# Design review: a nanobody against a bacterial YdhG-like domain-containing protein

Target, a bacterial YdhG-like domain-containing protein: MPSDTSVDEALDRATGPRRGEVTELLELFEHVAQRPPVVWAERIVGFGQYAYAYDSGREGIAPEIAFASGSKHTLYLVEGFAERWPDLLERLGPHRTSSACLYLTRLSAVDQDVLRELLDRSLAVIRDVHGDGK

Starting nanobody, numbered sequentially rather than by an antibody scheme: QLQLVETGGGLVKPGGSLRLSCVVSGFTISENKMAWVRQAPGKELEWVSDIYQILLNIYYADSVKGRFTISTDNAKNTLYLQMSSLKPEDTAVYYCARIRRVDGEQMTYWGQGTQVTVSS

Folding the sequences together gives this model.
């Protein structure tokens, strides 16, 4: 859920060399999404918003793309992104993945053109499935 | 292999309490949408509670609000349902579930269930 935490407070959670990388990451995500940053769960810098429904009929909301920075950068992408674009991940540089998260220890260690393409594709899938949210 | 194993059911008197556990292997609960779903004898499935830790989203059905609490222990990869002020109508098999959405379609993975019986 969106929270009252400021963007500066959320970014201040970054540790070590990632403290020098959060402004670049913020600018990248804001440029890709064309939406202002909103903090979710007191720590996640999210961009855009969409609604989804469970089979129970209950609804939820989520940011279209987002990141959180601490002892690593966690990037929140469309579920299944690693199965969708394995060739991009192969060219990206050091990373780990989960179902909906891309983990980077250092932004400087990855190919940022590849990263931008991955964000663009993830965002496009979200917007195609759910439409443009608010 | 994905596994969800529920425990903690049993026979309890009205007004009593139980804590259900679901030990998960094959995926990480903190990165997934998780739910408790129950089925009373002869009844349809009822969605009891769910949690999505990434966004701090928690839901309770109206029938259990204020009486049940969903929680996690991420170090043990375990989901809990603390049930209190139990009523005979809470008698059901309780299932732990993982929920994914693939291209807008919900996919639900179930445990084998644990029986809760609330009776005098």
């Amino acid at each position: 859920m969106p929270s009252d935490t400021s963007v500066d407070e959320a970014l201040d959670r970054a540790t070590g060399p990632r403290r020098g990388e959060v402004t670049e990451l913020l600018e990248l995500f804001e440029h890709v999404a064309q939406r202002p940053p909103v903090v979710w769960a007191e720590r996640i810098v999210g961009f855009g918003q969409y609604a989804y429904a469970y089979d129970s009929g209950r609804e939820g909301i989520a940011p279209e793309i987002a990141f959180a920075s601490g002892s690593k950068h966690t990037l929140y992408l469309v579920e299944g992104f690693a199965e969708r674009w394995p060739d991009l991940l192969e060219r990206l540089g050091p990373h780990r993945t989960s179902s909906a998260c891309l983990y980077l220890t250092r932004l400087s260690a990855v190919d940022q053109d590849v990263l931008r393409e991955l964000l663009d594709r993830s965002l496009a899938v979200i917007r195609d499935v759910h439409g443009d949210g608010k | 292999q994905l596994q969800l194993v529920e425990t903690g059911g049993g026979l309890v008197k009205p007004g009593g309490s139980l804590r259900l556990s679901c030990v998960v292997s094959g995926f990480t609960i903190s990165e997934n949408k998780m739910a408790w779903v129950r089925q009373a004898p002869g009844k349809e499935l009822e969605w009891v509670s769910d949690i999505y830790q990434i966004l701090l989203n928690i839901y309770y059905a109206d029938s259990v609000k204020g009486r049940f609490t969903i929680s996690t222990d991420n170090a043990k990869n375990t989901l809990y349902l603390q049930m209190s002020s139990l009523k005979p109508e809470d008698t059901a098999v309780y299932y732990c579930a993982r929920i994914r959405r693939v291209d807008g379609e919900q996919m639900t993975y179930w445990g084998q269930g644990t029986q809760v019986t609330v009776s005098s």

All structures and outcomes here are computed, so "better" and "poorer" refer to predictions, not measured affinities.

## 1. N57D

N57D, in the binder's CDR2, makes predicted binding much stronger than in the starting design. Asn57 rests against target Met1, and Asp57 keeps that contact while adding a salt bridge to target Arg58. Elsewhere, binder Asp50 gains contact with target Tyr54, and Ile54 gains a backbone hydrogen bond to target Arg43. The likely benefit is a negative charge beside an arginine, with almost no change in shape. The substitution is carried forward.

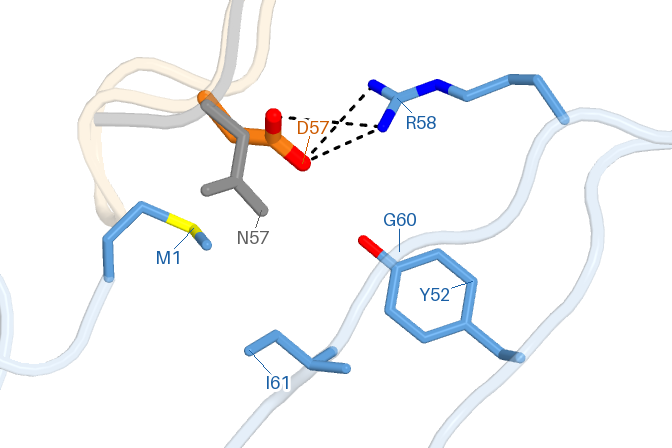
N57D with target Met1, Tyr52, Arg58, Gly60 and Ile61; close-ups show the old side chain gray, the new one orange and target residues blue. Only one of the repeated predictions is pictured each time, with dashes for its possible hydrogen bonds; the discussion ignores those that don't recur across predictions.

## 2. V102I

With V102I in CDR3, the nanobody is a better predicted binder than the best design so far. Val102 has no consistent partner on the target, whereas Ile102 lies against target Glu79. One extra carbon appears to extend its reach while keeping it branched and nonpolar. V102I is kept alongside N57D.

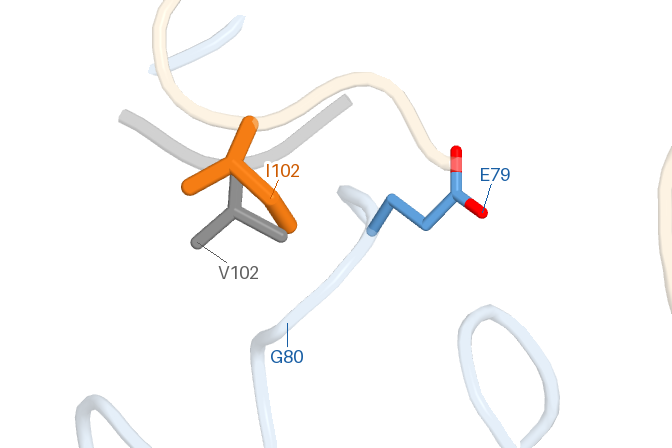
V102I with target Glu79 and Gly80.

## 3. Q106K

Q106K, in CDR3, scores far below the best design so far. Gln106 touches target Asp55 and hydrogen-bonds to its backbone; lysine trades that bond for a salt bridge to the same residue. Binder Lys33 meanwhile loses its salt bridge to target Glu79, and binder Arg101 loses its contacts with target Tyr52 and the Ala53 backbone. The new charge pair apparently cannot make up for these losses.

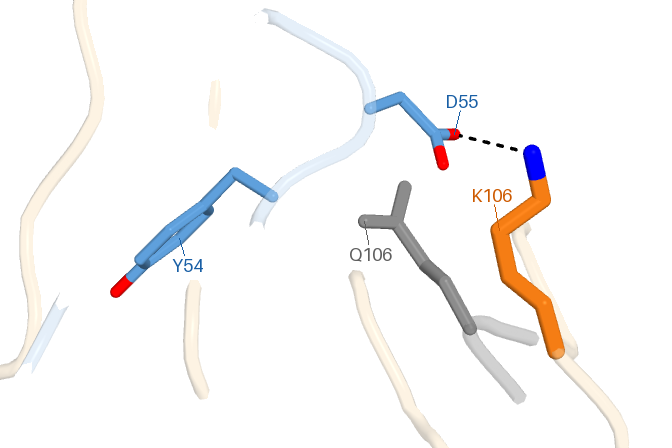
Q106K with target Tyr54 and Asp55.

## 4. K33F

Predicted binding is much weaker with K33F in CDR1. Lys33 lies against target Tyr52 and Tyr54 and pairs its charge with target Glu79. Phenylalanine retains only the Tyr54 contact. Binder Arg101 and Gln106 pick up contacts with that tyrosine as Asp50 loses one, but the rearrangement does not seem to replace a side chain that offers both packing and charge.

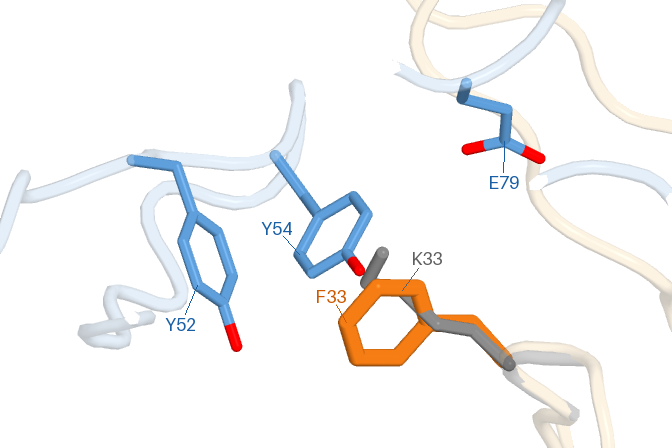
K33F with target Tyr52, Tyr54 and Glu79.

## 5. L55E

The CDR2 substitution L55E gives a poorer predicted binder. Leu55 sits against target Ala62 and Pro63, and its backbone hydrogen-bonds to that of target Met1. With glutamate, the nanobody is modelled in a different pose, where Glu55 forms salt bridges to target Lys72 and Arg96 and touches Tyr103. A carboxylate probably suits the original nonpolar patch poorly, and the new salt bridges belong to an arrangement that is less favorable overall.

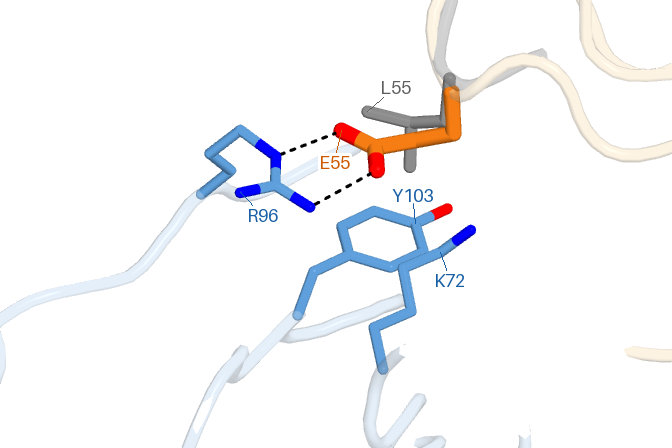
L55E with target Lys72, Arg96 and Tyr103, the old binder laid onto the new pose.

## 6. D57P

D57P, in CDR2, scores far below the best design so far. Asp57 touches target Met1 and pairs with target Arg58, but the proline variant cannot be placed reliably on the target, so its contacts are unknown. Proline removes the charge and restricts the backbone, and either change could matter.

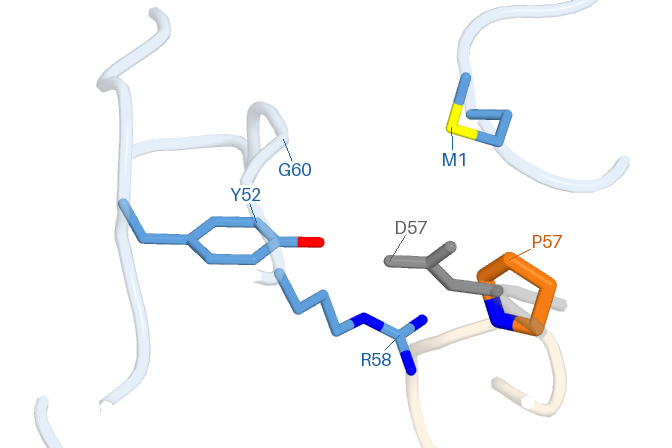
D57P with target Met1, Tyr52, Arg58 and Gly60.

## 7. D57Y

At the same position, D57Y makes predicted binding much weaker. Again, no dependable arrangement of the complex emerges. A bulky, neutral ring cannot reproduce the salt bridge to target Arg58. With asparagine, proline and tyrosine all below aspartate, a small acidic side chain looks best suited here, and Asp57 stays.

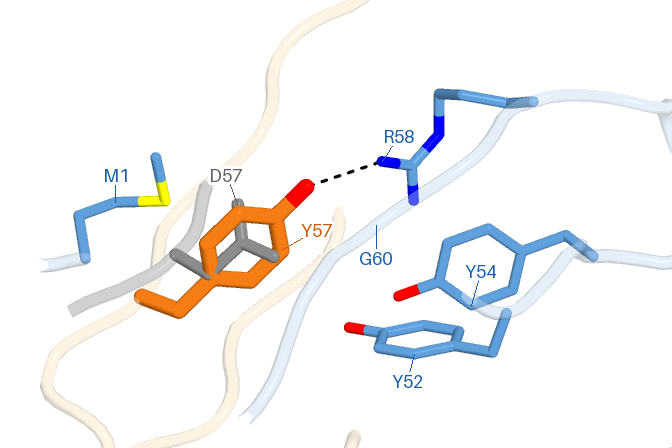
D57Y with target Met1, Tyr52, Tyr54, Arg58 and Gly60.

## 8. Q106E

Q106E, in CDR3, yields a much poorer predicted binder. Glutamate has nearly the shape of glutamine, keeps a hydrogen bond to the backbone of target Asp55 and also touches target Tyr54. However, it brings a negative charge close to that of Asp55, and binder Lys33 loses its salt bridge to target Glu79. Repulsion between the neighboring acids is a plausible cause.

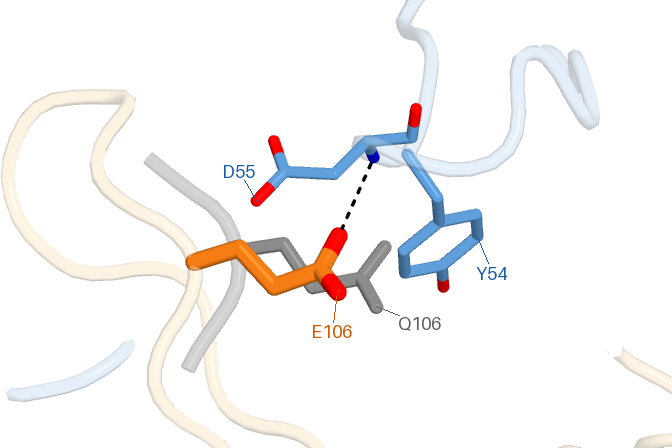
Q106E with target Tyr54 and Asp55.

## 9. R101M

R101M, in CDR3, scores above the best design so far. Arg101 lies against target Tyr52 and hydrogen-bonds to the backbone of target Ala53. Methionine gives up that bond but contacts both Tyr52 and Tyr54 of the target, while its own backbone preserves a hydrogen bond to target Glu79. A flexible, nonpolar side chain may fit these aromatic rings better than a charged one. R101M is carried forward with N57D and V102I.

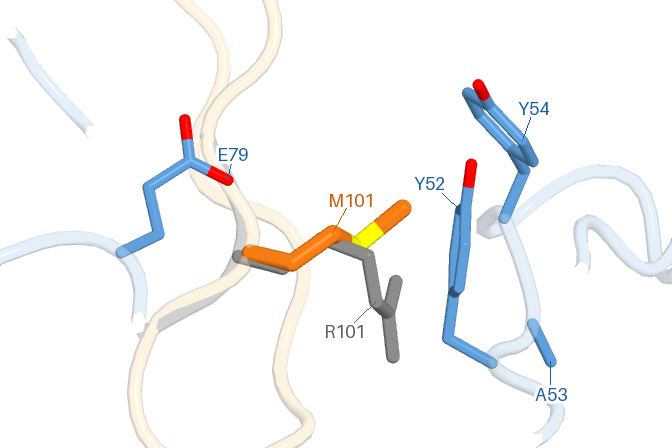
R101M with target Tyr52, Ala53, Tyr54 and Glu79.

## 10. G104R

With G104R in CDR3, predicted binding is much weaker. Gly104 only grazes target Val129 and His130, and arginine finds no lasting partner. Contacts shift elsewhere: binder Arg100 gains a salt bridge to target Glu79 as Lys33 loses its own, and binder Ile54 loses its backbone hydrogen bond to target Arg43. Glycine may allow a loop shape that arginine disturbs, though the local contacts do not explain so large a drop.

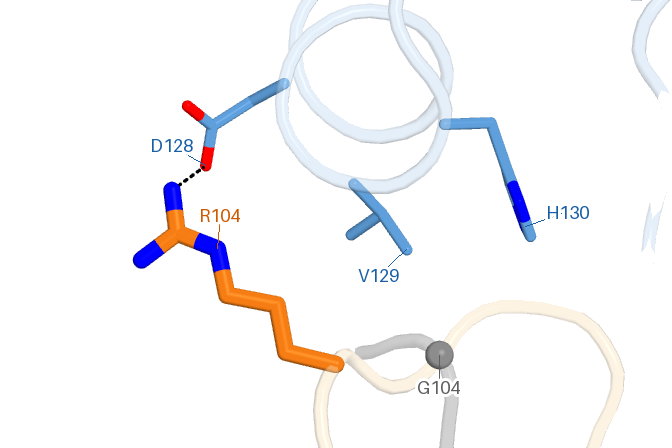
G104R with target Asp128, Val129 and His130.

## 11. K33G

The CDR1 substitution K33G produces a much poorer predicted binder. Removing the side chain eliminates its packing against target Tyr52 and Tyr54 and its salt bridge to target Glu79. Binder Arg100 pairs with Glu79 instead, but gives up its bonds to target Glu83 and Ser99. The cost therefore seems to extend beyond the lysine's own contacts into CDR3.

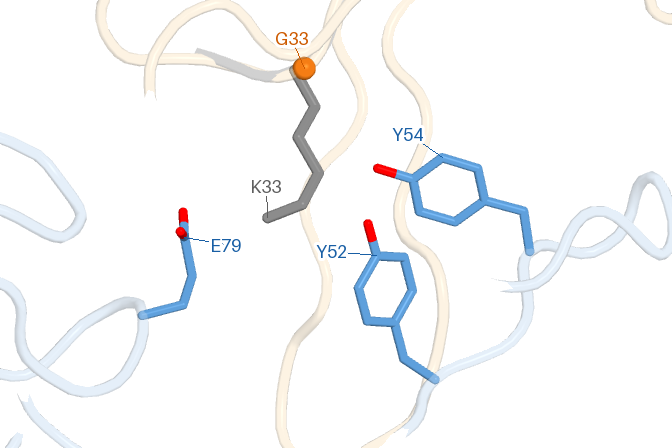
K33G with target Tyr52, Tyr54 and Glu79.

## 12. Q106Y

Q106Y, in CDR3, scores far below the best design so far. The ring lies against target Tyr52, Ala53 and Tyr54, but glutamine's hydrogen bond to the target Asp55 backbone is gone. So are the salt bridges from binder Lys33 to target Glu79 and from binder Arg100 to target Glu83. Added aromatic packing appears to be a poor exchange for these polar interactions.

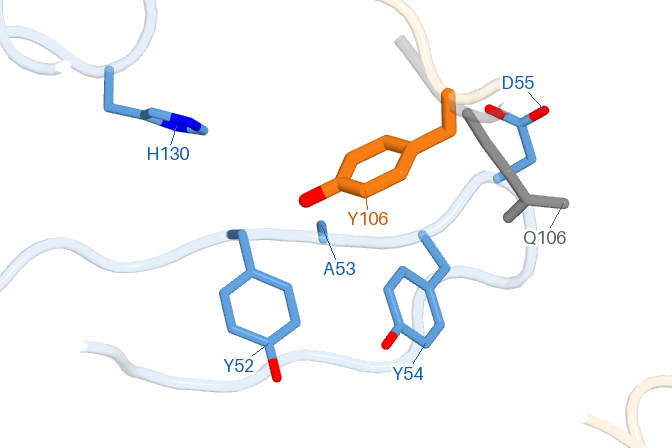
Q106Y with target Tyr52, Ala53, Tyr54, Asp55 and His130.

## 13. Q106E

This step repeats Q106E, now in a binder carrying Met101, and predicted binding is again much weaker. Glu106 keeps the hydrogen bond to the target Asp55 backbone but places like charges close together. Binder Lys33 loses target Glu79 and sits near the similarly positive target Arg58, while binder Glu31 loses its hydrogen bond to target Tyr103. Taken with lysine and tyrosine, this suggests that position 106 needs to make the backbone bond without carrying a charge.

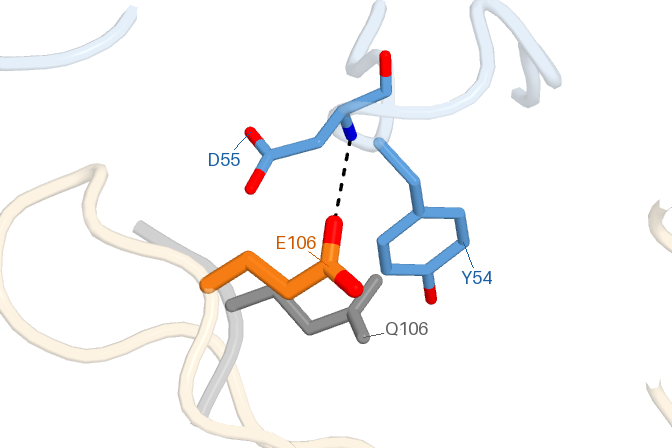
Q106E with target Tyr54 and Asp55.

## 14. K33H

With K33H in CDR1, the nanobody is a much poorer predicted binder. Histidine preserves contact with target Tyr52 and Tyr54 and adds a hydrogen bond to the latter, yet forms no salt bridge to target Glu79. As with glycine, binder Arg100 pairs with Glu79 and leaves target Glu83 and Ser99. Phenylalanine, glycine and histidine all lack lysine's long reach to a positive charge, which is probably their shared weakness.

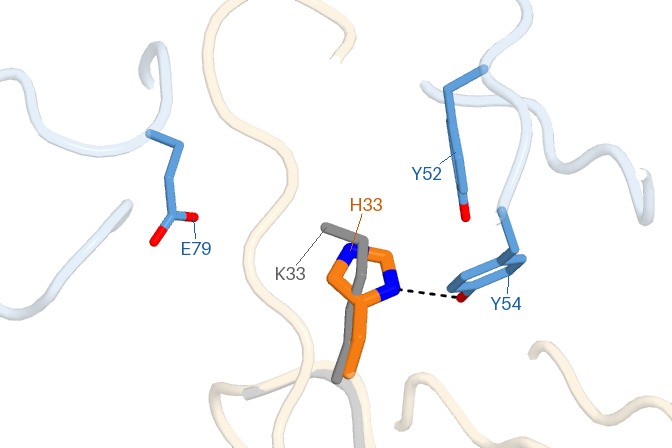
K33H with target Tyr52, Tyr54 and Glu79.

## 15. R100H

R100H, in CDR3, scores below the best design so far. Arg100 touches target Glu79, forms a salt bridge to target Glu83 and hydrogen-bonds to target Ser99. Histidine keeps only the Glu79 contact. Being shorter and mostly neutral, it presumably lacks the length and charge for the other two.

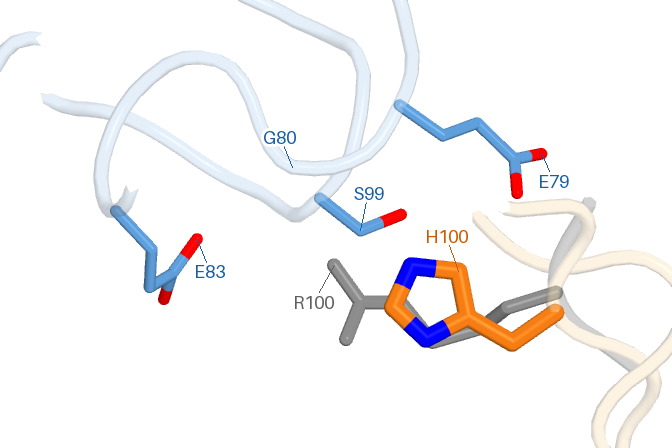
R100H with target Glu79, Gly80, Glu83 and Ser99.

## 16. Y52H

Predicted binding is much weaker after Y52H in the binder's CDR2. Binder Tyr52 makes only glancing contact with the target's own Tyr52 and Ala100, and histidine just brushes that tyrosine. The clearer losses lie elsewhere: binder Trp47 and Asp50 come away from target Tyr54, and Lys33 loses its salt bridge to target Glu79. The binder's tyrosine may help position its neighbors, since its direct contacts hardly account for the outcome.

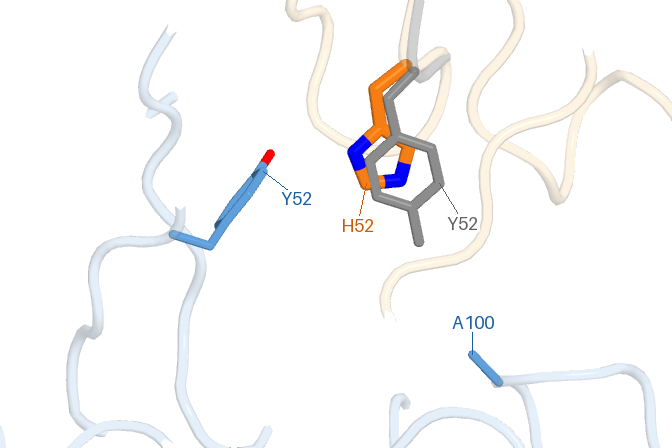
Binder Y52H with target Tyr52 and Ala100.

## 17. I102N

I102N, in CDR3, gives a much poorer predicted binder. Where Ile102 rests against target Glu79, asparagine contacts target Tyr50, Val78 and Ile126 and hydrogen-bonds to the target backbone at Leu77 and Glu79. Binder Lys33, however, loses its packing with target Tyr52 and its salt bridge to Glu79. The polar side chain may draw the loop into a position that gains local contacts at the expense of the wider interface. Ile102 stays.

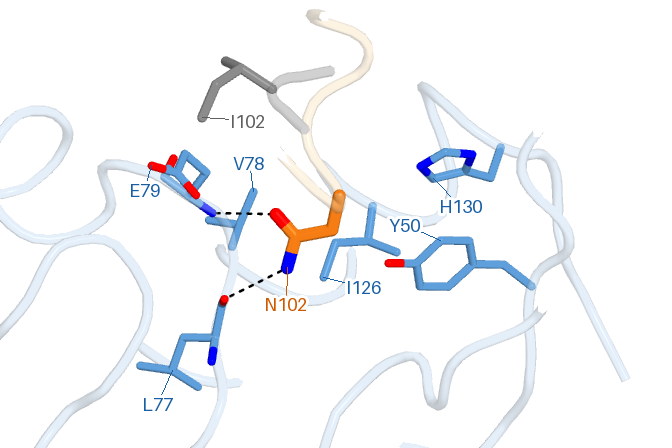
I102N with target Tyr50, Leu77, Val78, Glu79, Ile126 and His130, the old binder laid onto the new pose.

## The best design and what the target favors

The best design overall is N57D/R101M/V102I, from step 9. Its predicted binding is much stronger than that of the starting design, and its interface is modelled with confidence.

Its sequence: QLQLVETGGGLVKPGGSLRLSCVVSGFTISENKMAWVRQAPGKELEWVSDIYQILLDIYYADSVKGRFTISTDNAKNTLYLQMSSLKPEDTAVYYCARIRMIDGEQMTYWGQGTQVTVSS

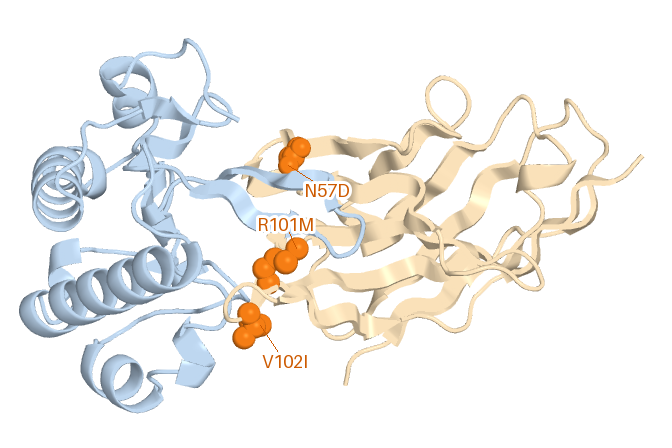
The whole final complex, with the target pale blue, the binder pale orange and the N57D/R101M/V102I side chains as orange spheres.

The predictions favor a binder that covers target Tyr52 and Tyr54 and matches the charges around them. Binder Lys33 does both, lying against the rings while pairing with target Glu79, a salt bridge that many of the poorer variants lose. A small acid at binder position 57 suits target Arg58, and arginine at 100 reaches target Glu83 and Ser99. Nonpolar side chains are preferred at three binder positions: Met101 against the two tyrosines, Ile102 against target Glu79, and Leu55 against target Ala62 and Pro63. At 106, the preference is for neutral glutamine bonded to the target Asp55 backbone.

The predictions argue against charge or an aromatic ring at binder position 106, an acid at 55, a polar amide at 102, and giving up the charges at 33, 57 or 100. They also favor keeping binder Tyr52 and Gly104, which make little direct contact, although only one replacement is tested at each. A new salt bridge or hydrogen bond is not enough to improve predicted binding when established contacts elsewhere give way.